The target is a DUF721 domain-containing protein from Gallibacterium, and the sequence used may be a single domain of it. Its site combines a helical face bearing several leucines, a stretch of beta strand and the neighbouring loops.

Target sequence: MSLNDKKQIRNQKTLNVNEILQHSSLSGLLEQHQKRQQFYRNIEQCIPTQFRGQIRIAQYNEEKILFHVANGSVRQALLLQQAQLLRSINTLYPDIKQLEFKVIPTMPLSSAV

The binder is a nanobody of 124 residues, starting from this sequence: EVQLVESGGGVVQPGGSLRLSCAASGFWDGSYHDYWYRQAAGIERELIAAITHAAENFYVDSVKGRFTISRDNSENTMYLQMNSLRAEDTGLYYCARQMSLPWRALYMKSIFTWGQGTLVTVSS

Co-folded model of the target and the binder:
């Protein structure tokens, strides 16, 4: 809630301007999708290969990535190298400041982040 | 903080139907777009359907005419009706929500969140 209250209210002063921008053409929606897919590919390249399939991006914004991981061993291993991982990510995404890892024991296994 | 939970996956025969649900929890008073993705083993998640803030729908060609995305804002739940299922529809299905911060030049300032996935298996 507090994340958006002040900014959202001010930017909607001209009745639905933000809604118009968010309803941009199908090409705009697909462009955002393409940028997300590139982001995931770039983050995956930063992840040590032994953990692929056991980690995925659950949520993110411009400054933080929340990962879900399969078990506590994966979480602990990633925490031990968190600074190195963040530096690697910052090569392409310098605004990312925080990585979080949450264990989801029922997480479906996948080869992609 | 919005969290998404999918349900409704299962095993179904070719030609069958399933309805997936994606329940959103948490409060958001801004705009959002909702998506369904699927992932077959060994490949990246594939966008298959989207519904915008204004309830406009998008489908990739492989699901057009067979799948329908919808949303019930009063229940904060979105759905994917899947008809005429085929073996190639097998995979993990994820819902996702992009919650946009409507500040001026900050189109990239958004929160994107995924559900955990629900397995759909289409086999005899």

Numbering runs sequentially along each chain and follows no antibody scheme. All structures and effects on binding are computed estimates, and none has been measured.

With Y35R, the binder's predicted hold on the target loosens sharply. In the starting design, Tyr35 of CDR1 rests against the target's Leu29, whereas with arginine the binder cannot be placed reliably at all. A flexible, charged side chain is probably a poor substitute for a ring beside this leucine. The starting design remains the current lead.

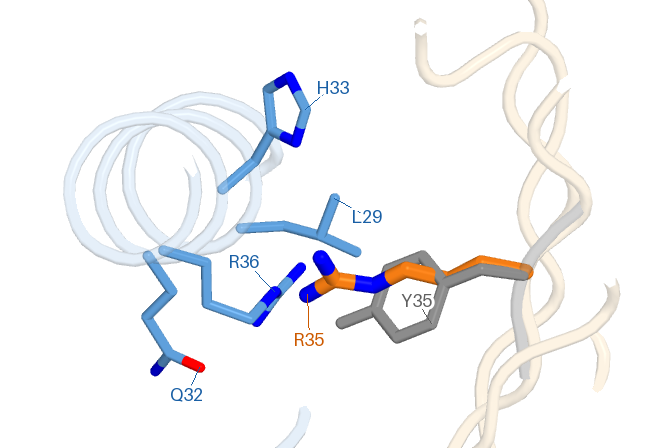
Y35R laid onto the earlier pose, with the old side chain in gray, the new one in orange and target residues Leu29, Gln32, His33 and Arg36 in blue. The close-ups each come from a single predicted structure, whose polar contacts are dashed; only those that persist from model to model count as bonds in the text.

The S31N variant is expected to leave the binder about as able to bind as before. Ser31 in CDR1 has no stable partner, and asparagine only grazes the target's Leu21 as the pose shifts. So faint a contact apparently adds little, and the edit is not kept.

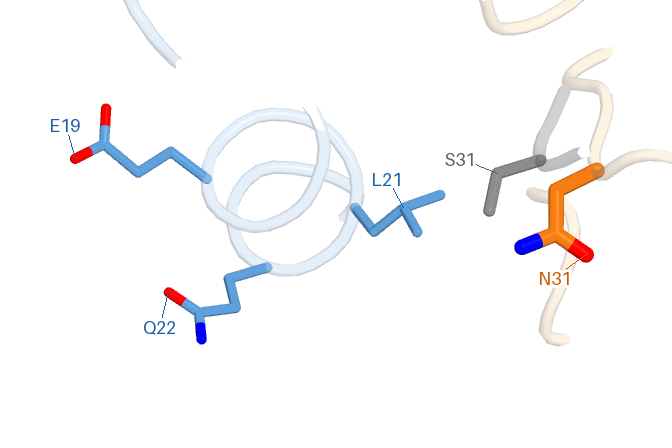
S31N with target residues Glu19, Leu21 and Gln22.

Y32N is predicted to be favorable for binding. Neither tyrosine nor asparagine at this CDR1 position keeps a contact with the target, so direct interactions do not explain the gain. The pose moves, perhaps because the loop settles differently. This variant becomes the current lead.

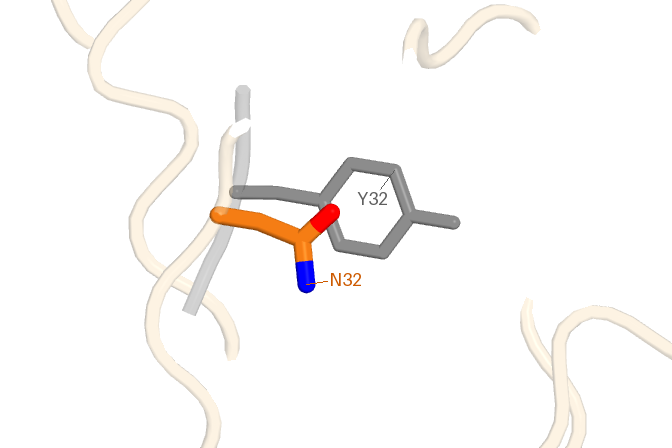
Y32N, with no target residue close enough to be drawn.

Under the F112W variant, the modelled interaction is essentially unaffected. Phe112 in CDR3 lies against the target's Arg36 and Tyr60, and its backbone hydrogen bonds to that of Tyr60. Tryptophan preserves all this in a shifted pose and adds a hydrogen bond to the target's Tyr40, with no net benefit. Either aromatic seems to serve, and Phe112 stays.

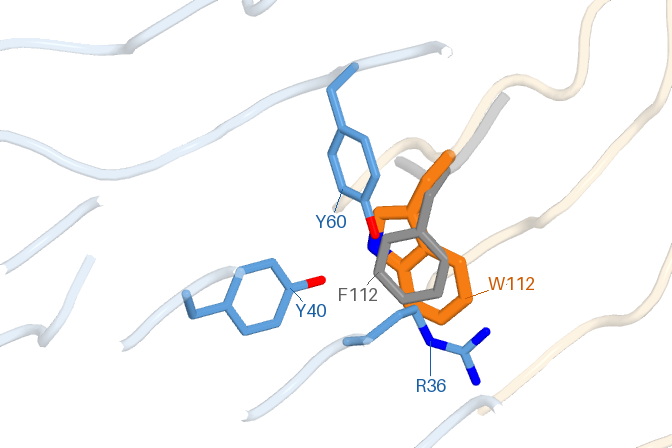
F112W with target residues Arg36, Tyr40 and Tyr60.

When the binder is modified through T113F, its predicted affinity falls steeply. Thr113 in CDR3 sits against the target's Gln59 and hydrogen bonds to it, while the variant has no dependable pose. Phenylalanine lacks the hydroxyl and may be too bulky where the two backbones run together. The edit is dropped.

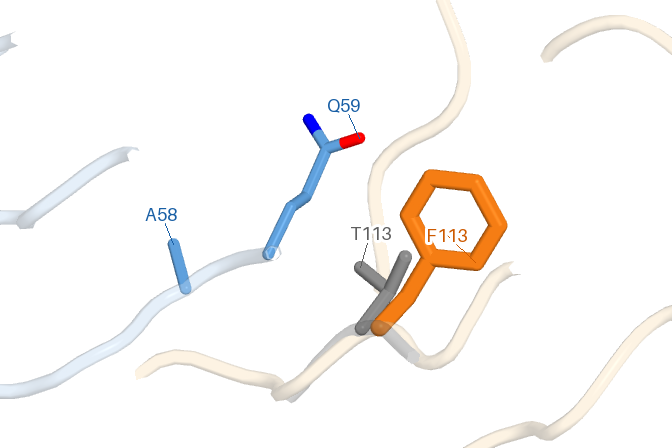
T113F with target residues Ala58 and Gln59.

Applied to the current lead, Y35F favors binding in the prediction. In that lead, Tyr35 touches the target's Leu29 and Arg36 and hydrogen bonds to the arginine. Phenylalanine keeps only the leucine contact, and the pose adjusts. The ring appears to matter more than the hydroxyl in this setting. Y35F is carried forward with Y32N.

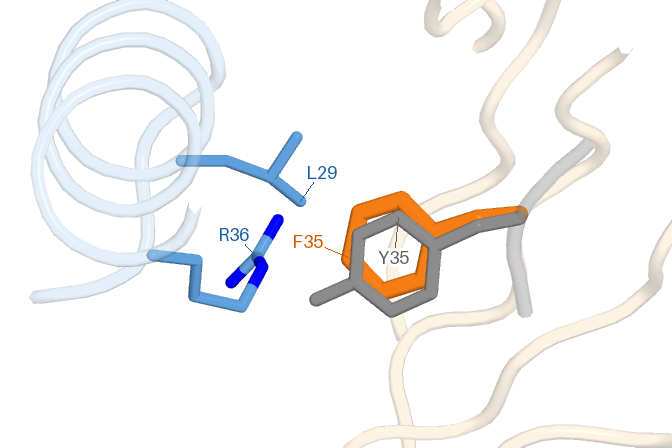
Y35F with target residues Leu29 and Arg36.

With S31K, the computed hold on the target loosens. The binder's Ser31 now brushes the target's Leu21, and lysine finds no lasting partner. A long, charged side chain may have nothing to offer in this pose, though the small contact lost hardly explains the decline. Ser31 is retained.

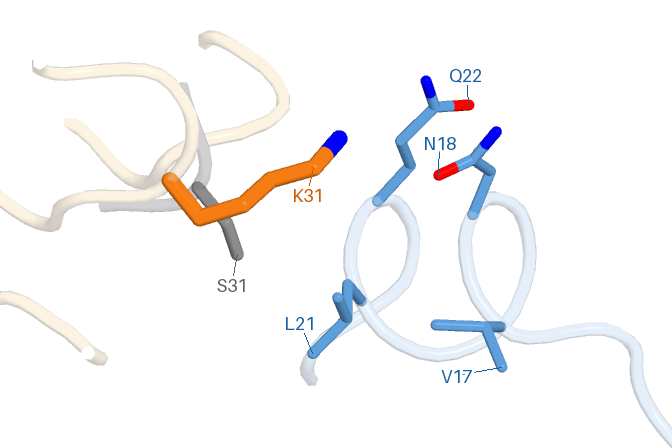
S31K with target residues Val17, Asn18, Leu21 and Gln22.

The W103L variant is predicted to leave the binder less able to bind. Trp103 in CDR3 meets the target's Gln8 and Arg10 in the starting design, but has no persistent contact in the current lead, and leucine has none either. The backbone of the binder's Gly115 even gains a hydrogen bond to the target's Arg56. The contacts do not account for the loss, and the edit is set aside.

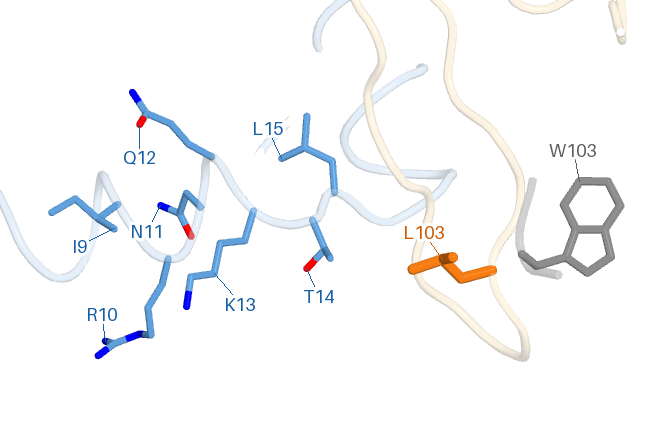
W103L with the target segment from Ile9 to Leu15.

S110Y has no appreciable effect on predicted binding. Ser110 in CDR3 skims the target's Tyr60, Asn61 and Glu62, whereas tyrosine leans on the target's Asn4. This looks like an even trade of peripheral contacts, and the current lead is unchanged.

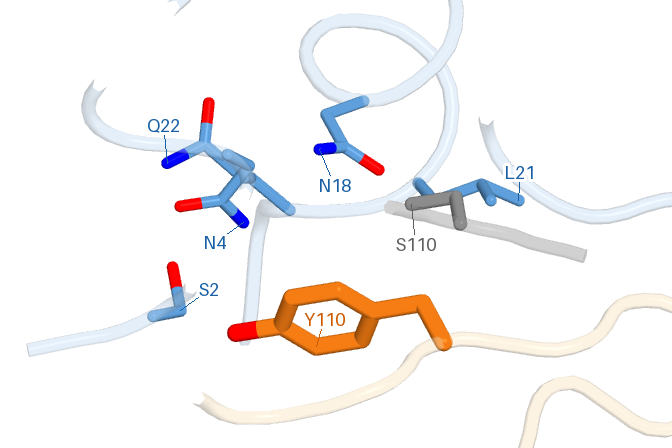
S110Y with target residues Ser2, Asn4, Asn18, Leu21 and Gln22.

Under the variant combining H53L and K109H, interaction is expected to be strongly disfavored. His53 in CDR2 lightly touches the target's Ser24, and Lys109 in CDR3 forms a salt bridge with the target's Glu63. Neither replacement engages the target, and the pose changes. Losing the charge pair is a plausible cost, but the effects of the two edits cannot be separated. Neither is kept.

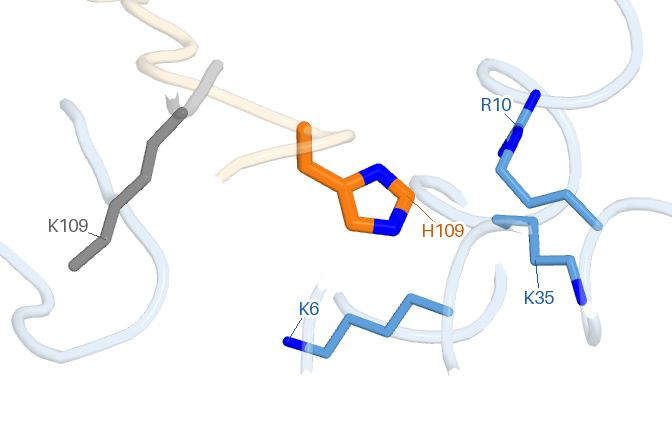
K109H, with the old binder laid onto the new pose, and target residues Lys6, Arg10 and Lys35.

Modified through H33N, the binder holds roughly steady in computed affinity. Its His33, in CDR1, hydrogen bonds to the target's Ser24 and nestles against Ser24 and Leu29. Asparagine makes only glancing contact with these and with the target's His23, and the binder's Gln98 loses its hydrogen bond to the target's Arg36. The histidine's contacts thus seem dispensable, but the edit brings no gain and is not adopted.

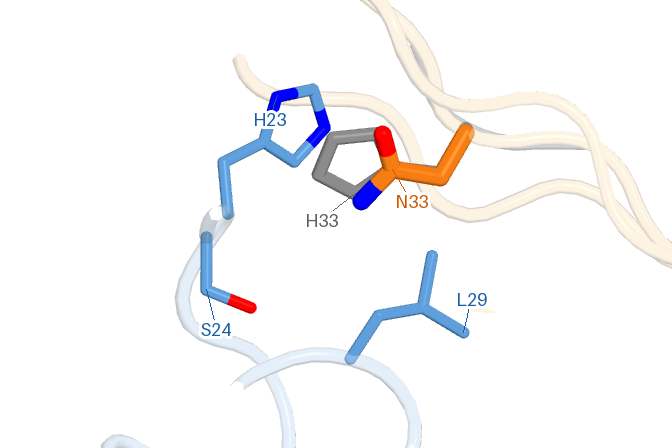
H33N with target residues His23, Ser24 and Leu29.

Applied to the current lead, T113H heavily disfavors predicted binding. Histidine loses threonine's hydrogen bond and scarcely reaches the target's Gln59. As the pose shifts, the binder's Val2 and Ile111 also let go of Gln59, and Phe112 loses its backbone bond to the target's Tyr60. Taken with T113F, this suggests that a ring here, polar or not, disrupts the pairing of the backbones. Thr113 stays.

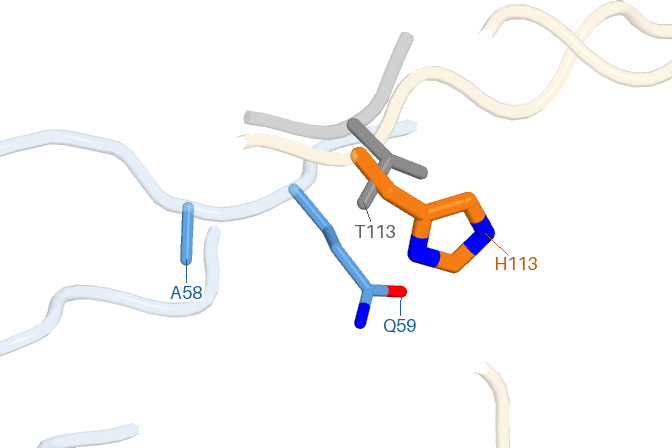
T113H with target residues Ala58 and Gln59.

With H33S, the modelled hold on the target tightens. Serine gives up histidine's contacts with the target's Ser24 and Leu29 and hydrogen bonds to His23 instead. The binder's His53 and Gln98 also close in on His23, and its Phe58 gains contact with Leu29. A small polar side chain may let these surfaces fit more closely. H33S joins Y32N and Y35F in the current lead.

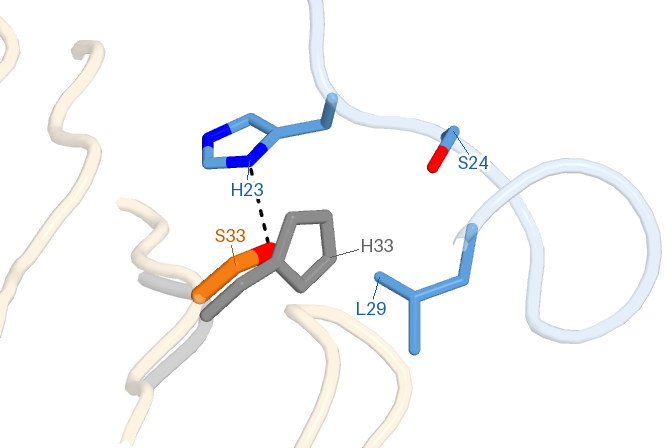
H33S with target residues His23, Ser24 and Leu29.

The variant carrying E56R and M99T is expected to leave the binder far less able to bind. Glu56 in CDR2 lies along the target's Leu26, while arginine merely grazes Ser24. In CDR3, threonine loses the faint contact of Met99 with the target's His23. Elsewhere, the binder's Phe58 trades the target's Leu30 for Ser25, its Ser31 loses a hydrogen bond to His23, and its Leu92 leaves the target's Pro108. The disturbance cannot be assigned to either edit alone, and both are dropped.

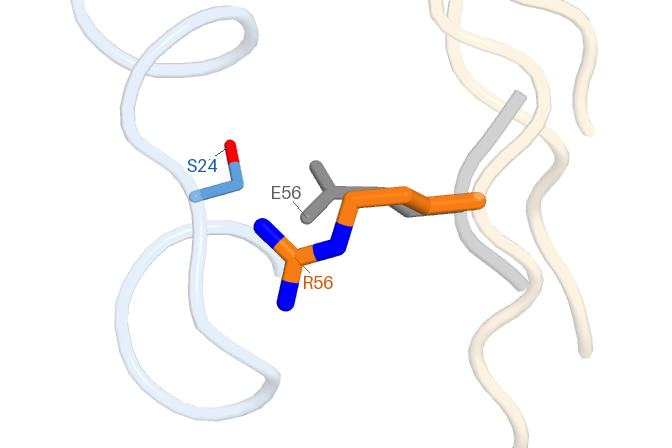
E56R, with the old binder laid onto the new pose, and target residue Ser24.

I111E together with F112D is computed to be highly unfavorable. In CDR3, Ile111 covers the target's Gln59 and Phe112 presses against its Arg36 and Tyr60. With two acids in their place, no reliable pose emerges. Lost nonpolar surface and the cost of burying charge are likely causes, although neither edit is tested alone. The current lead stands.

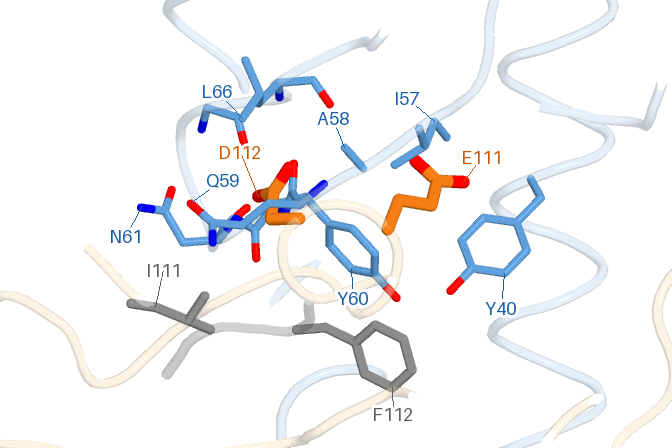
I111E and F112D laid onto the earlier pose, with target residues including Tyr40, Ala58, Gln59 and Tyr60.

Under the E56I variant, the predicted interaction is strongly disfavored. Isoleucine loses glutamate's contact with the target's Leu26 and only brushes Ser25, while the binder's Ser31, Ser33 and His53 all lose their interactions with the target's His23. Glutamate's shape or charge may help position the loops, so a nearby leucine is not reason enough for a hydrophobic replacement. Glu56 is retained.

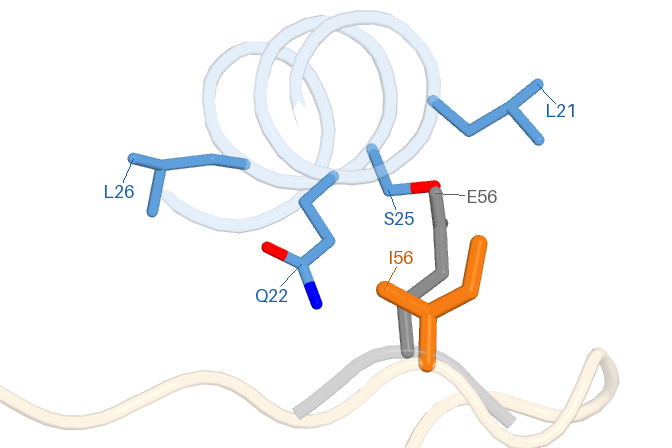
E56I with target residues Leu21, Gln22, Ser25 and Leu26.

When the binder is modified through S31K and F35Y, its predicted affinity rises. Lys31 lies against the target's His23, where serine made a hydrogen bond, and the restored Tyr35 hydrogen bonds to the target's Arg36, which phenylalanine only skimmed. The binder's Gln98 loses its own bond to Arg36, and its Lys109 leaves the target's Asn61. Lys31 and Tyr35 each ranked lower in earlier comparisons, so their value seems to depend on context, possibly on Ser33 or on each other. Neither can take sole credit, and both are kept.

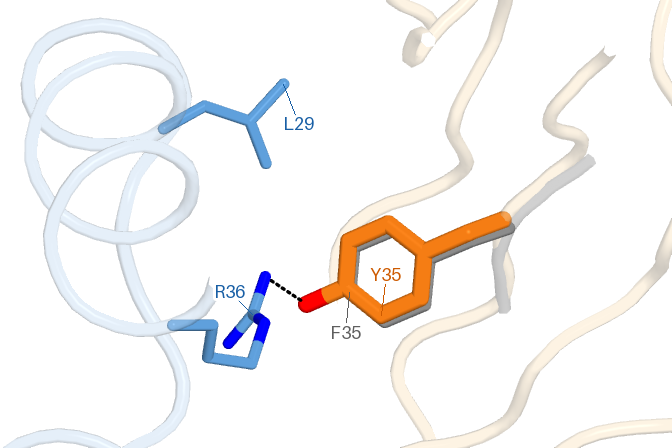
F35Y with target residues Leu29 and Arg36.

This last variant is the best overall. It differs from the start by S31K, Y32N and H33S, ranks far above it in predicted binding, and has a confidently modelled interface.

Final sequence: EVQLVESGGGVVQPGGSLRLSCAASGFWDGKNSDYWYRQAAGIERELIAAITHAAENFYVDSVKGRFTISRDNSENTMYLQMNSLRAEDTGLYYCARQMSLPWRALYMKSIFTWGQGTLVTVSS

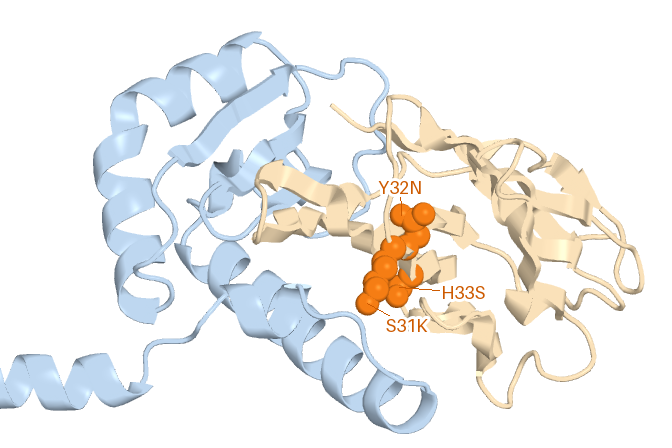
The whole final complex, with the target in pale blue, the binder in pale orange and the side chains that differ from the start as orange spheres.

The predictions favor a binder whose residues 111 to 114 run along the target's Ala58 to Tyr60. That means a nonpolar Ile111, an aromatic at 112, a compact, hydrogen-bonding Thr113, and Trp114 against the target's Tyr40. On the helical face, they favor an aromatic at binder position 35 and Glu56 beside the target's Leu26. Other contacts there were never varied: the binder's Phe58 covers the target's leucines, its Tyr37 and Leu47 meet the target's His33, and its Glu44 pairs with the target's Arg41.

In CDR1, the preference is for a small serine at 33 facing the target's His23 and for asparagine at 32, with lysine at 31 favored only in the final combination. The changes to avoid are rings at 113, arginine at 35, paired acids at 111 and 112, isoleucine at 56 and leucine at 103, along with the combinations of H53L with K109H and of E56R with M99T.